A nanobody against ethylmalonyl-CoA decarboxylase

The surface this nanobody covers is a helix near the C-terminus of ethylmalonyl-CoA decarboxylase from Bacillaceae, together with neighbouring loops. All structures and outcomes here are computed, and none has been measured in an assay.

The target sequence is MVALEYQKADQGYGIILINRPEKRNAISEEMIAMFRRCLKQARKDNIKFLVITSAGEKMFCSGGDLTYLHANLGESEALERLNPMKDVLYEIASFPVPVIGVLNGDALGGGCELATACDIRIAKESAKFGFVQSNLGILPGWGGGVLLYEKVHPTFALQWLMEGKVYDTHLLKDKGWINRIVAEHELEDYDKLLQSYISKNSRQMLLLKKQYIKNRKRNTLYGDMSAEVEQTASIWGSEEHKLAVGKFLARK

The starting nanobody is QVQLQESGGGLVQAGSSLRLACAATGSTSNIIVMGWYRQAPGKQRGMVAIITDGGSTLYADSVKGRFTISRDNAKNTVYLQMNSLKPEDTATYYCHAVDRSGIGSLLEGGSYWGQGTQVTVSS

Folding the sequences together gives this model.
């Protein structure tokens, strides 16, 4: 079974499919390399836009694989293991055409960071999302906190990152993080789901994304994402991190 | 795979002491935090005390100054010394452990519970 797949649809858009539903679509070290290859291929295919989605009904992405991102990493090793996925999220945020997250299920921690790196989010109504890192005594590990400030009102971004709560789709649409809520059956036909984007030509989609990038509030996105990852690495595996994890996982 | 076995519970009078032990077996080299939680009838399970593999501790306010958690890393065993016991301390005490894989998994994995040991404090 291939954990990450890319294809170009007949209607002219690309699809990256995260395909580890048995592992709650967690991102392994191998999948980071696959992500980079998929994004490289998508750039070559002259697509109108890129879809990122996942297999299964329960999870979009649960974050990073635990065997790879474990507590006994020192600061330098944690930074080394976190940076490659931060680079993937930056590449998604800077992709030359629009990137649409089709959120087929829940996203937590790093999975929520990945969803935030997409330009817009279309979510299944029953899904739930959480920047839950503060419950574990850490910051977002892939630069997704910095990305969140770009995508929603900064006071809500701060609130979400501080509280670490899991929110439903209706609240997140009200806050501007989710652009569209859809029923589960609508996910069965992407051509219908995405018709408003399919009907546009490739050049205009590219120019719209270019204009979107030029209108970012900050011109230091990569550097700011890198600084966030460095800050998270500096507290990774700390005594406070371990205590927070112990308390968090003891809750039912 | 980690298995946890509690011991040291019992029936004691108020003001007495007990020492609980929790021995971990299996893949124990990856355990980063262990500790004790308790549940009285009709109450939610709550933290009593936890200790990291580096020796840092955290205590519930209700037990500070009376209970001491300690860890013997060579034996993979955590102890709870409970002094000045009160009837309010009556509960089933559960050992909990988290291995290093629990840090990245927000939904599953890396968390293990013992069967529990009863502590009853009579007035």

Residues are numbered sequentially along each chain, without an antibody numbering scheme. At the start, the binder's CDR2 and framework lie along the target helix from E239 to A250, while CDR3 reaches toward target R24, L66 and H70. Each variant is built on the best design so far and compared with it.

What does V33A do in CDR1, where the valine only grazes target K242 and G246? Predicted affinity falls. Alanine still brushes K242, but binder M47 and L58 lose contact with target K247, suggesting that valine helps seat the binder on the helix.

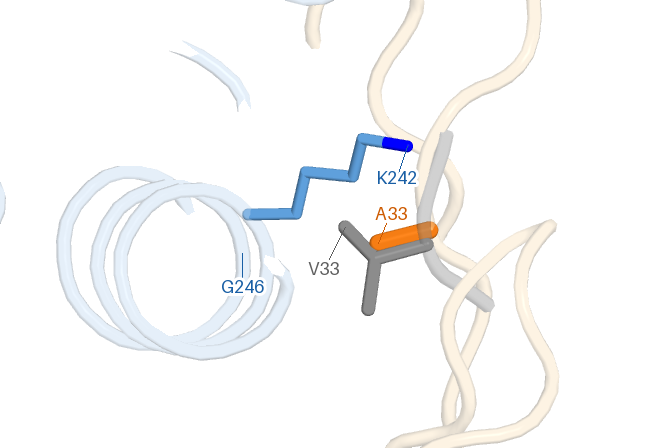
V33A beside target K242 and G246, with the old side chain gray, the new one orange and target residues blue. The close-ups each come from a single predicted structure, whose polar contacts are dashed; the text goes by what most predictions agree on, which may be fewer bonds.

How does V33P/I50W fare, changing that valine along with a CDR2 isoleucine that rests on target L243 and K247? It scores far below the start, and no reliable binding arrangement emerges. Proline may distort the strand or tryptophan may crowd the helix, but their effects cannot be separated.

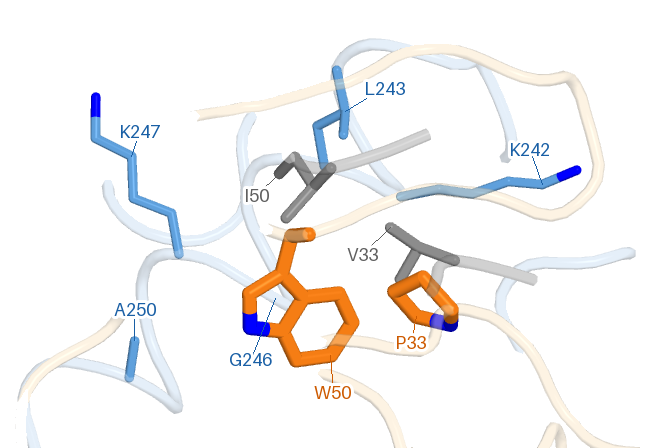
V33P/I50W with target K242, L243, G246, K247 and A250.

What comes of I32Q/L58Y/I103Y? In CDR1, I32 touches target A71 and K242; in CDR2, L58 meets K247; in CDR3, I103 nestles among A71, W236, H241 and V245. The combination is predicted to be severely damaging. The binder cannot be placed with confidence, perhaps because aliphatic side chains give way to more polar or bulkier ones.

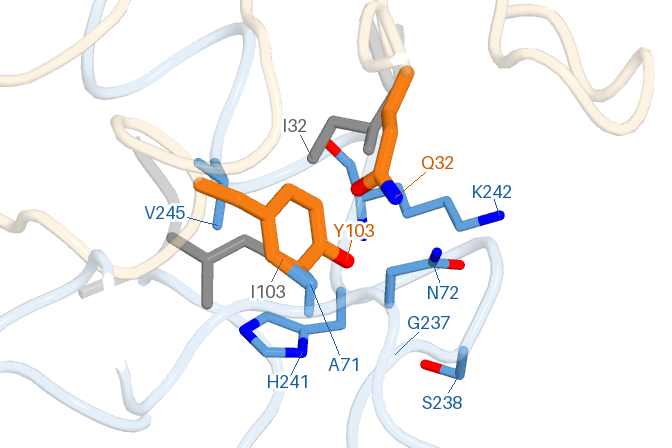
I32Q and I103Y near target A71, H241, K242 and V245.

What about D53E/G104S? D53 in CDR2 forms a salt bridge with target K242 while sitting near the like-charged E239, and G104 in CDR3 skims target L66 and L69. The pair is expected to reduce affinity. Glutamate keeps the bridge without the close approach to E239, and serine leans on L66, so the contacts do not explain the loss.

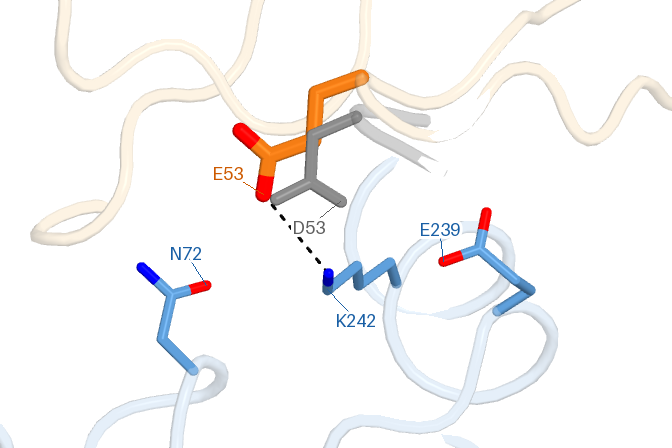
D53E with target N72, E239 and K242.

How does the interface respond to G54A/I103V, when G54 in CDR2 lightly touches target E239 and I103 contacts A71, W236, H241 and V245? The pair is predicted to be tolerated, with no clear gain, and is not kept. Alanine remains marginal, while valine only brushes target L66, L69 and L136. The isoleucine's particular contacts appear dispensable.

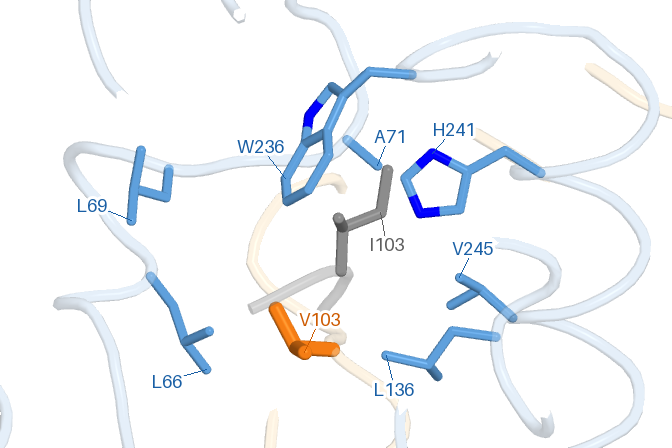
I103V among target L66, L69, A71, L136, W236, H241 and V245.

What follows from T52K/S101F/E108R? T52 in CDR2 hydrogen-bonds to target E239 and touches K242 and L243, while in CDR3, S101 grazes target L66 and E108 lies against R24. Predicted affinity falls sharply, and the model finds no dependable complex. New positive charges near K242 and R24 could be repelled, though phenylalanine's bulk might also contribute.

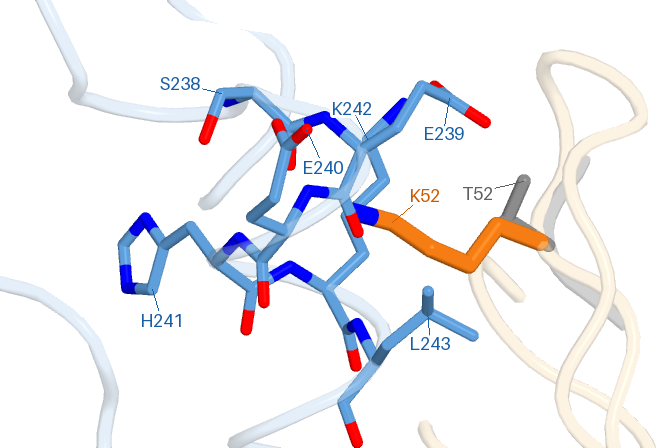
T52K, laid onto the earlier design's pose, beside target residues S238 to L243.

What happens with R100N in CDR3, where arginine hydrogen-bonds to target H70 and contacts N72? This variant scores above the start and becomes the best design so far. Asparagine sits against target A71 and N72, and its backbone hydrogen-bonds to that of A71. Closer backbone pairing may account for the gain.

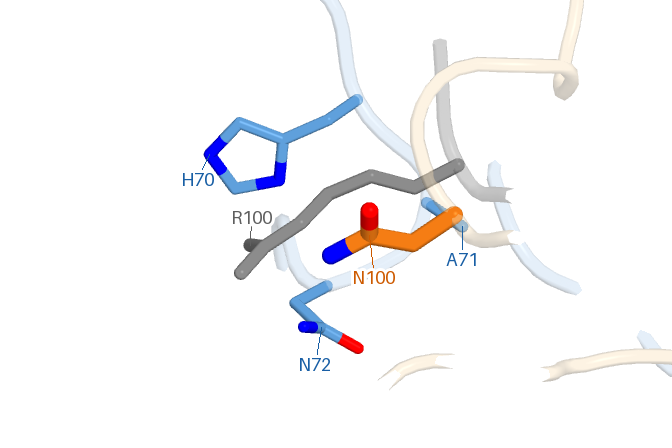
R100N with target H70, A71 and N72.

Where does N100R/E108H lead, exchanging that asparagine at target A71 and N72 along with a glutamate that now lacks a steady partner? It is expected to enhance affinity and is carried forward. The restored arginine keeps the A71 backbone bond, and histidine lightly touches target K23 and D65. Binder G104 gains a backbone hydrogen bond with target L66, and S105 bonds to D65. Only E108H now differs from the start, so it earns the credit, possibly by removing a negative charge near D65.

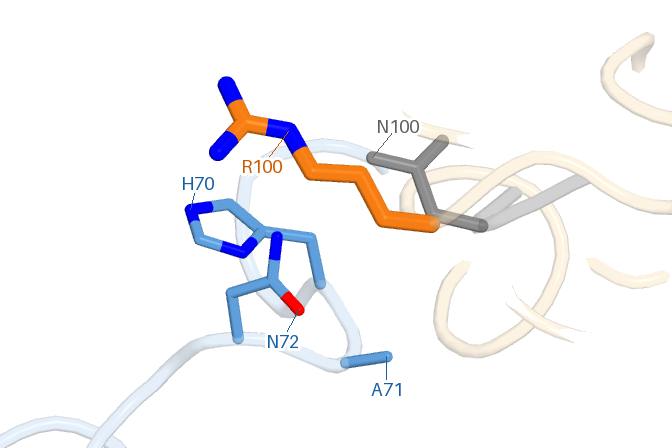
N100R with target H70, A71 and N72.

What is the effect of L107W in CDR3, where leucine rests against target R24? Predicted affinity is essentially unchanged, so leucine stays. Tryptophan spreads across target R24, S62, L108, F248 and K252 and hydrogen-bonds to the S62 backbone, while binder I50 loses target K247. A larger footprint does not guarantee a better design.

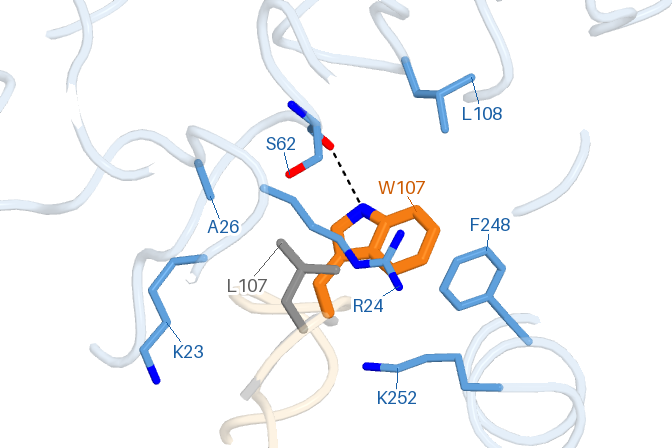
L107W among target R24, S62, L108, F248 and K252.

How does D53E/S56N/L107I compare? D53 pairs with target K242, S56 in CDR2 hydrogen-bonds to E239, and L107 touches R24. The variant scores far below the best design so far and has no trustworthy bound position. Lengthening both CDR2 side chains may upset their fit to the helix, although L107I could share responsibility.

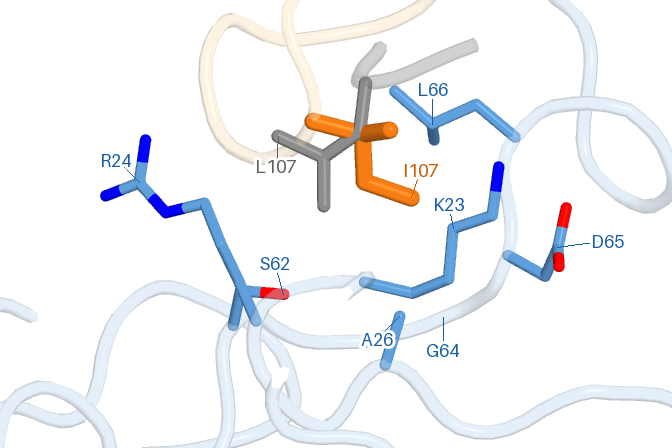
L107I near target K23, R24, S62 and D65.

What does V33T/G55P/G104Y bring? V33 grazes target K242 and G246, G55 in CDR2 skims E239, and G104 shares a backbone hydrogen bond with L66. The set is expected to reduce affinity greatly, and its placement is uncertain. Replacing both glycines may restrict loop shapes that the binder needs.

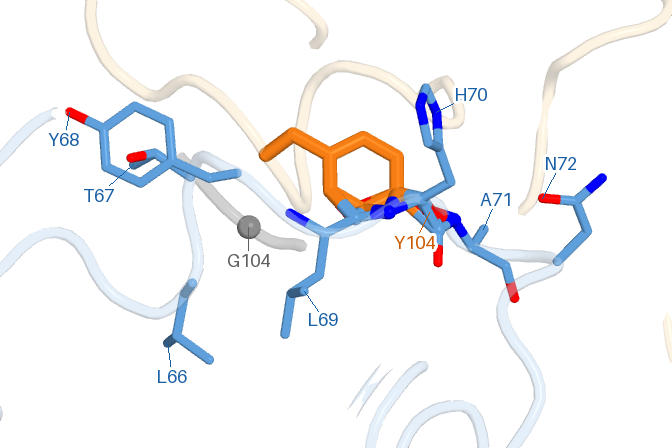
G104Y beside the target loop from L66 to N72.

And S56A/G104Y, at the serine bonded to target E239 and the glycine bonded to the L66 backbone? Predicted affinity falls steeply. Alanine touches E239 without the hydrogen bond, and tyrosine lodges against target L69, I138 and W236. The L66 bond disappears, as does the one from binder Y37 to the target G246 backbone, suggesting a wider shift.

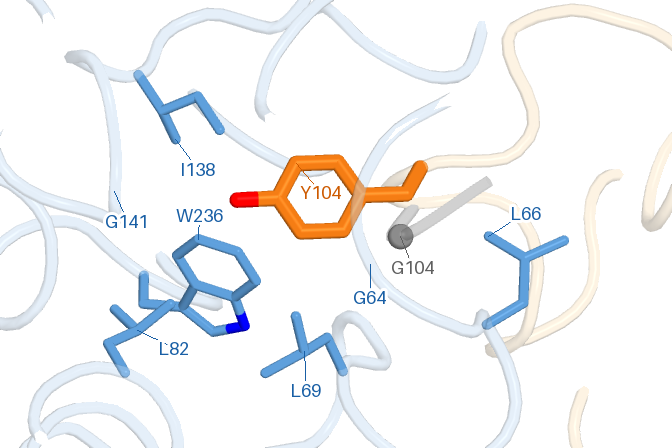
G104Y near target L69, I138 and W236, with the old binder laid onto the new pose.

What does G104Y do alone, at that same glycine beside target L66? It is predicted to be highly damaging. Tyrosine contacts target L66, L69 and L73 and hydrogen-bonds to W236, but the L66 backbone bond goes, along with the bonds from binder R100 to target A71 and binder S105 to target D65. In this setting the ring seems to displace CDR3.

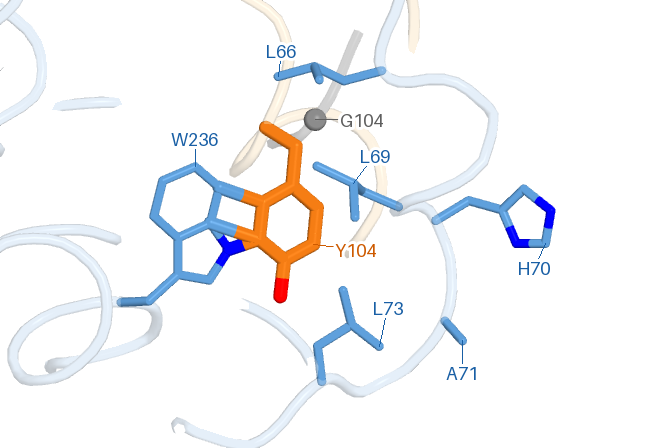
G104Y with target L66, L69, L73 and W236.

How does I103L/G104Y/L107W perform? I103 currently touches target H70, A71, W236, H241 and V245, G104 bonds to L66, and L107 meets R24. The combination is predicted to be advantageous and becomes the best design so far.

Leucine lies against target G237 and H241, with its backbone bonded to W236. Tyrosine now preserves the L66 backbone bond, reaches target E77, A78, R81 and W236, and hydrogen-bonds to the A78 backbone. Tryptophan covers target R24, S62, F248 and K252, and binder R100 gains a salt bridge with target E77. Since G104Y alone was damaging and L107W neutral, the replacements may cooperate, with the neighbours letting the tyrosine settle differently. I103L is never tested alone.

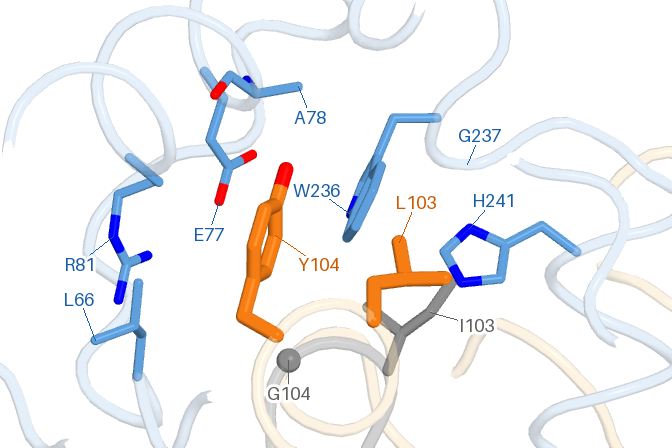
I103L and G104Y with target L66, E77, A78, R81, W236, G237 and H241.

What results from G102D, at a CDR3 glycine in faint contact with target V245 and L249? Predicted affinity drops a long way. Aspartate only brushes target T67, binder R100 loses its bridge to target E77, and the binder S56 backbone lets go of target E239. A charge probably suits this greasy patch poorly, or the loop may need glycine's flexibility.

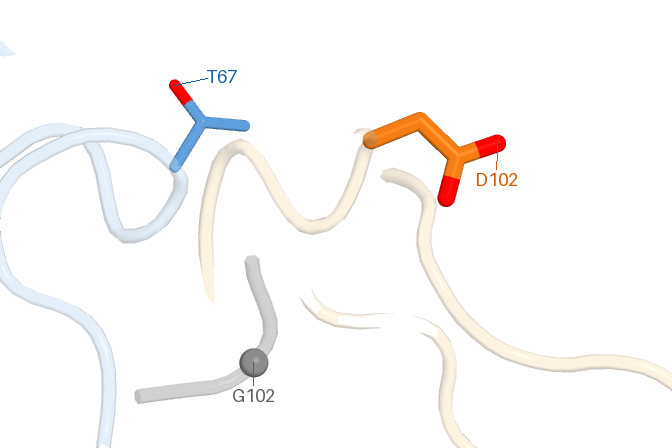
G102D and target T67, with the old binder laid onto the new pose.

Where does V33H/L106Y rank, given that V33 skims target K242 and G246 and L106 in CDR3 sits among L136, V245 and F248? It scores far below the best design so far. Histidine presses on G246, and tyrosine keeps L136 and F248 but loses V245. Binder M47 also parts from target K247. Either ring could be too large for its site.

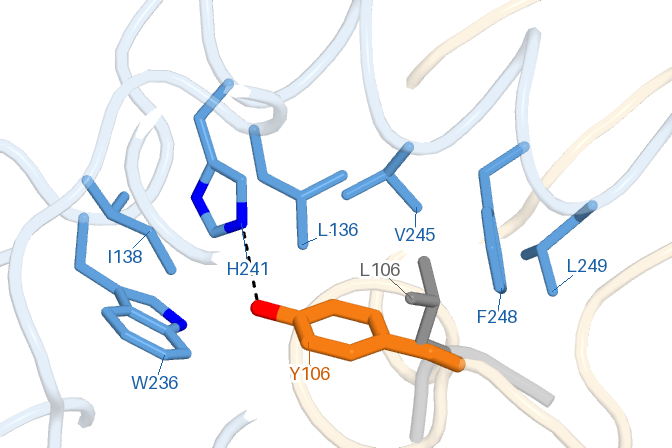
L106Y among target L136, W236, H241, V245 and F248.

What happens under G102D/W107L, changing the glycine near target V245 and L249 and the tryptophan across R24, S62, F248 and K252? The pair is predicted to be very damaging, leaving no credible docking position. G102D already causes a large loss by itself, so this says little about tryptophan's worth.

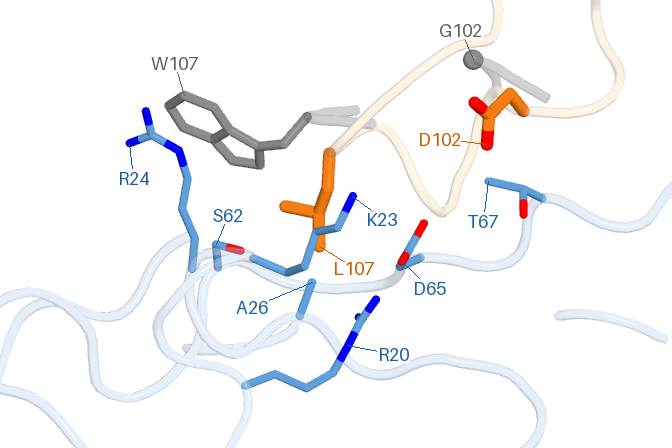
G102D/W107L, laid onto the earlier design's pose, near target K23, R24, S62, D65 and T67.

The best design overall carries I103L/G104Y/L107W/E108H. It scores far above the start, and its interface is predicted with confidence.

Its sequence is QVQLQESGGGLVQAGSSLRLACAATGSTSNIIVMGWYRQAPGKQRGMVAIITDGGSTLYADSVKGRFTISRDNAKNTVYLQMNSLKPEDTATYYCHAVDRSGLYSLWHGGSYWGQGTQVTVSS

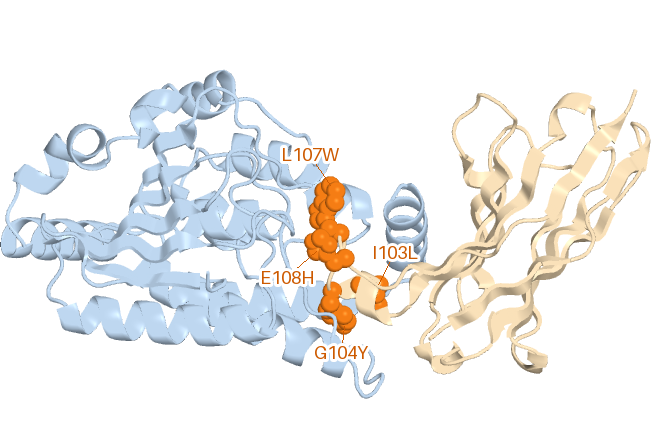
The final complex, with the target pale blue, the binder pale orange and side chains that differ from the start as orange spheres.

Along the target helix, the predictions favor keeping the original binder residues: small hydrogen-bonding T52 and S56 for target E239, acidic D53 for K242, and aliphatic M47, I50 and L58 for L243 and K247. Valine remains the choice at binder position 33, where alanine scores lower and other replacements appear only in poorly scoring combinations.

In CDR3, they favor histidine over glutamate at 108, near target K23 and D65, and leucine at 103 with aromatic side chains at 104 and 107 as a set. Binder L106 supplies hydrophobic contact with target L136, V245 and F248, and R100 a positive charge for target E77. The predictions argue against aspartate at 102, against tyrosine at 104 without its accompanying replacements, and against added bulk that costs CDR3 its hydrogen bonds to target D65 and L66.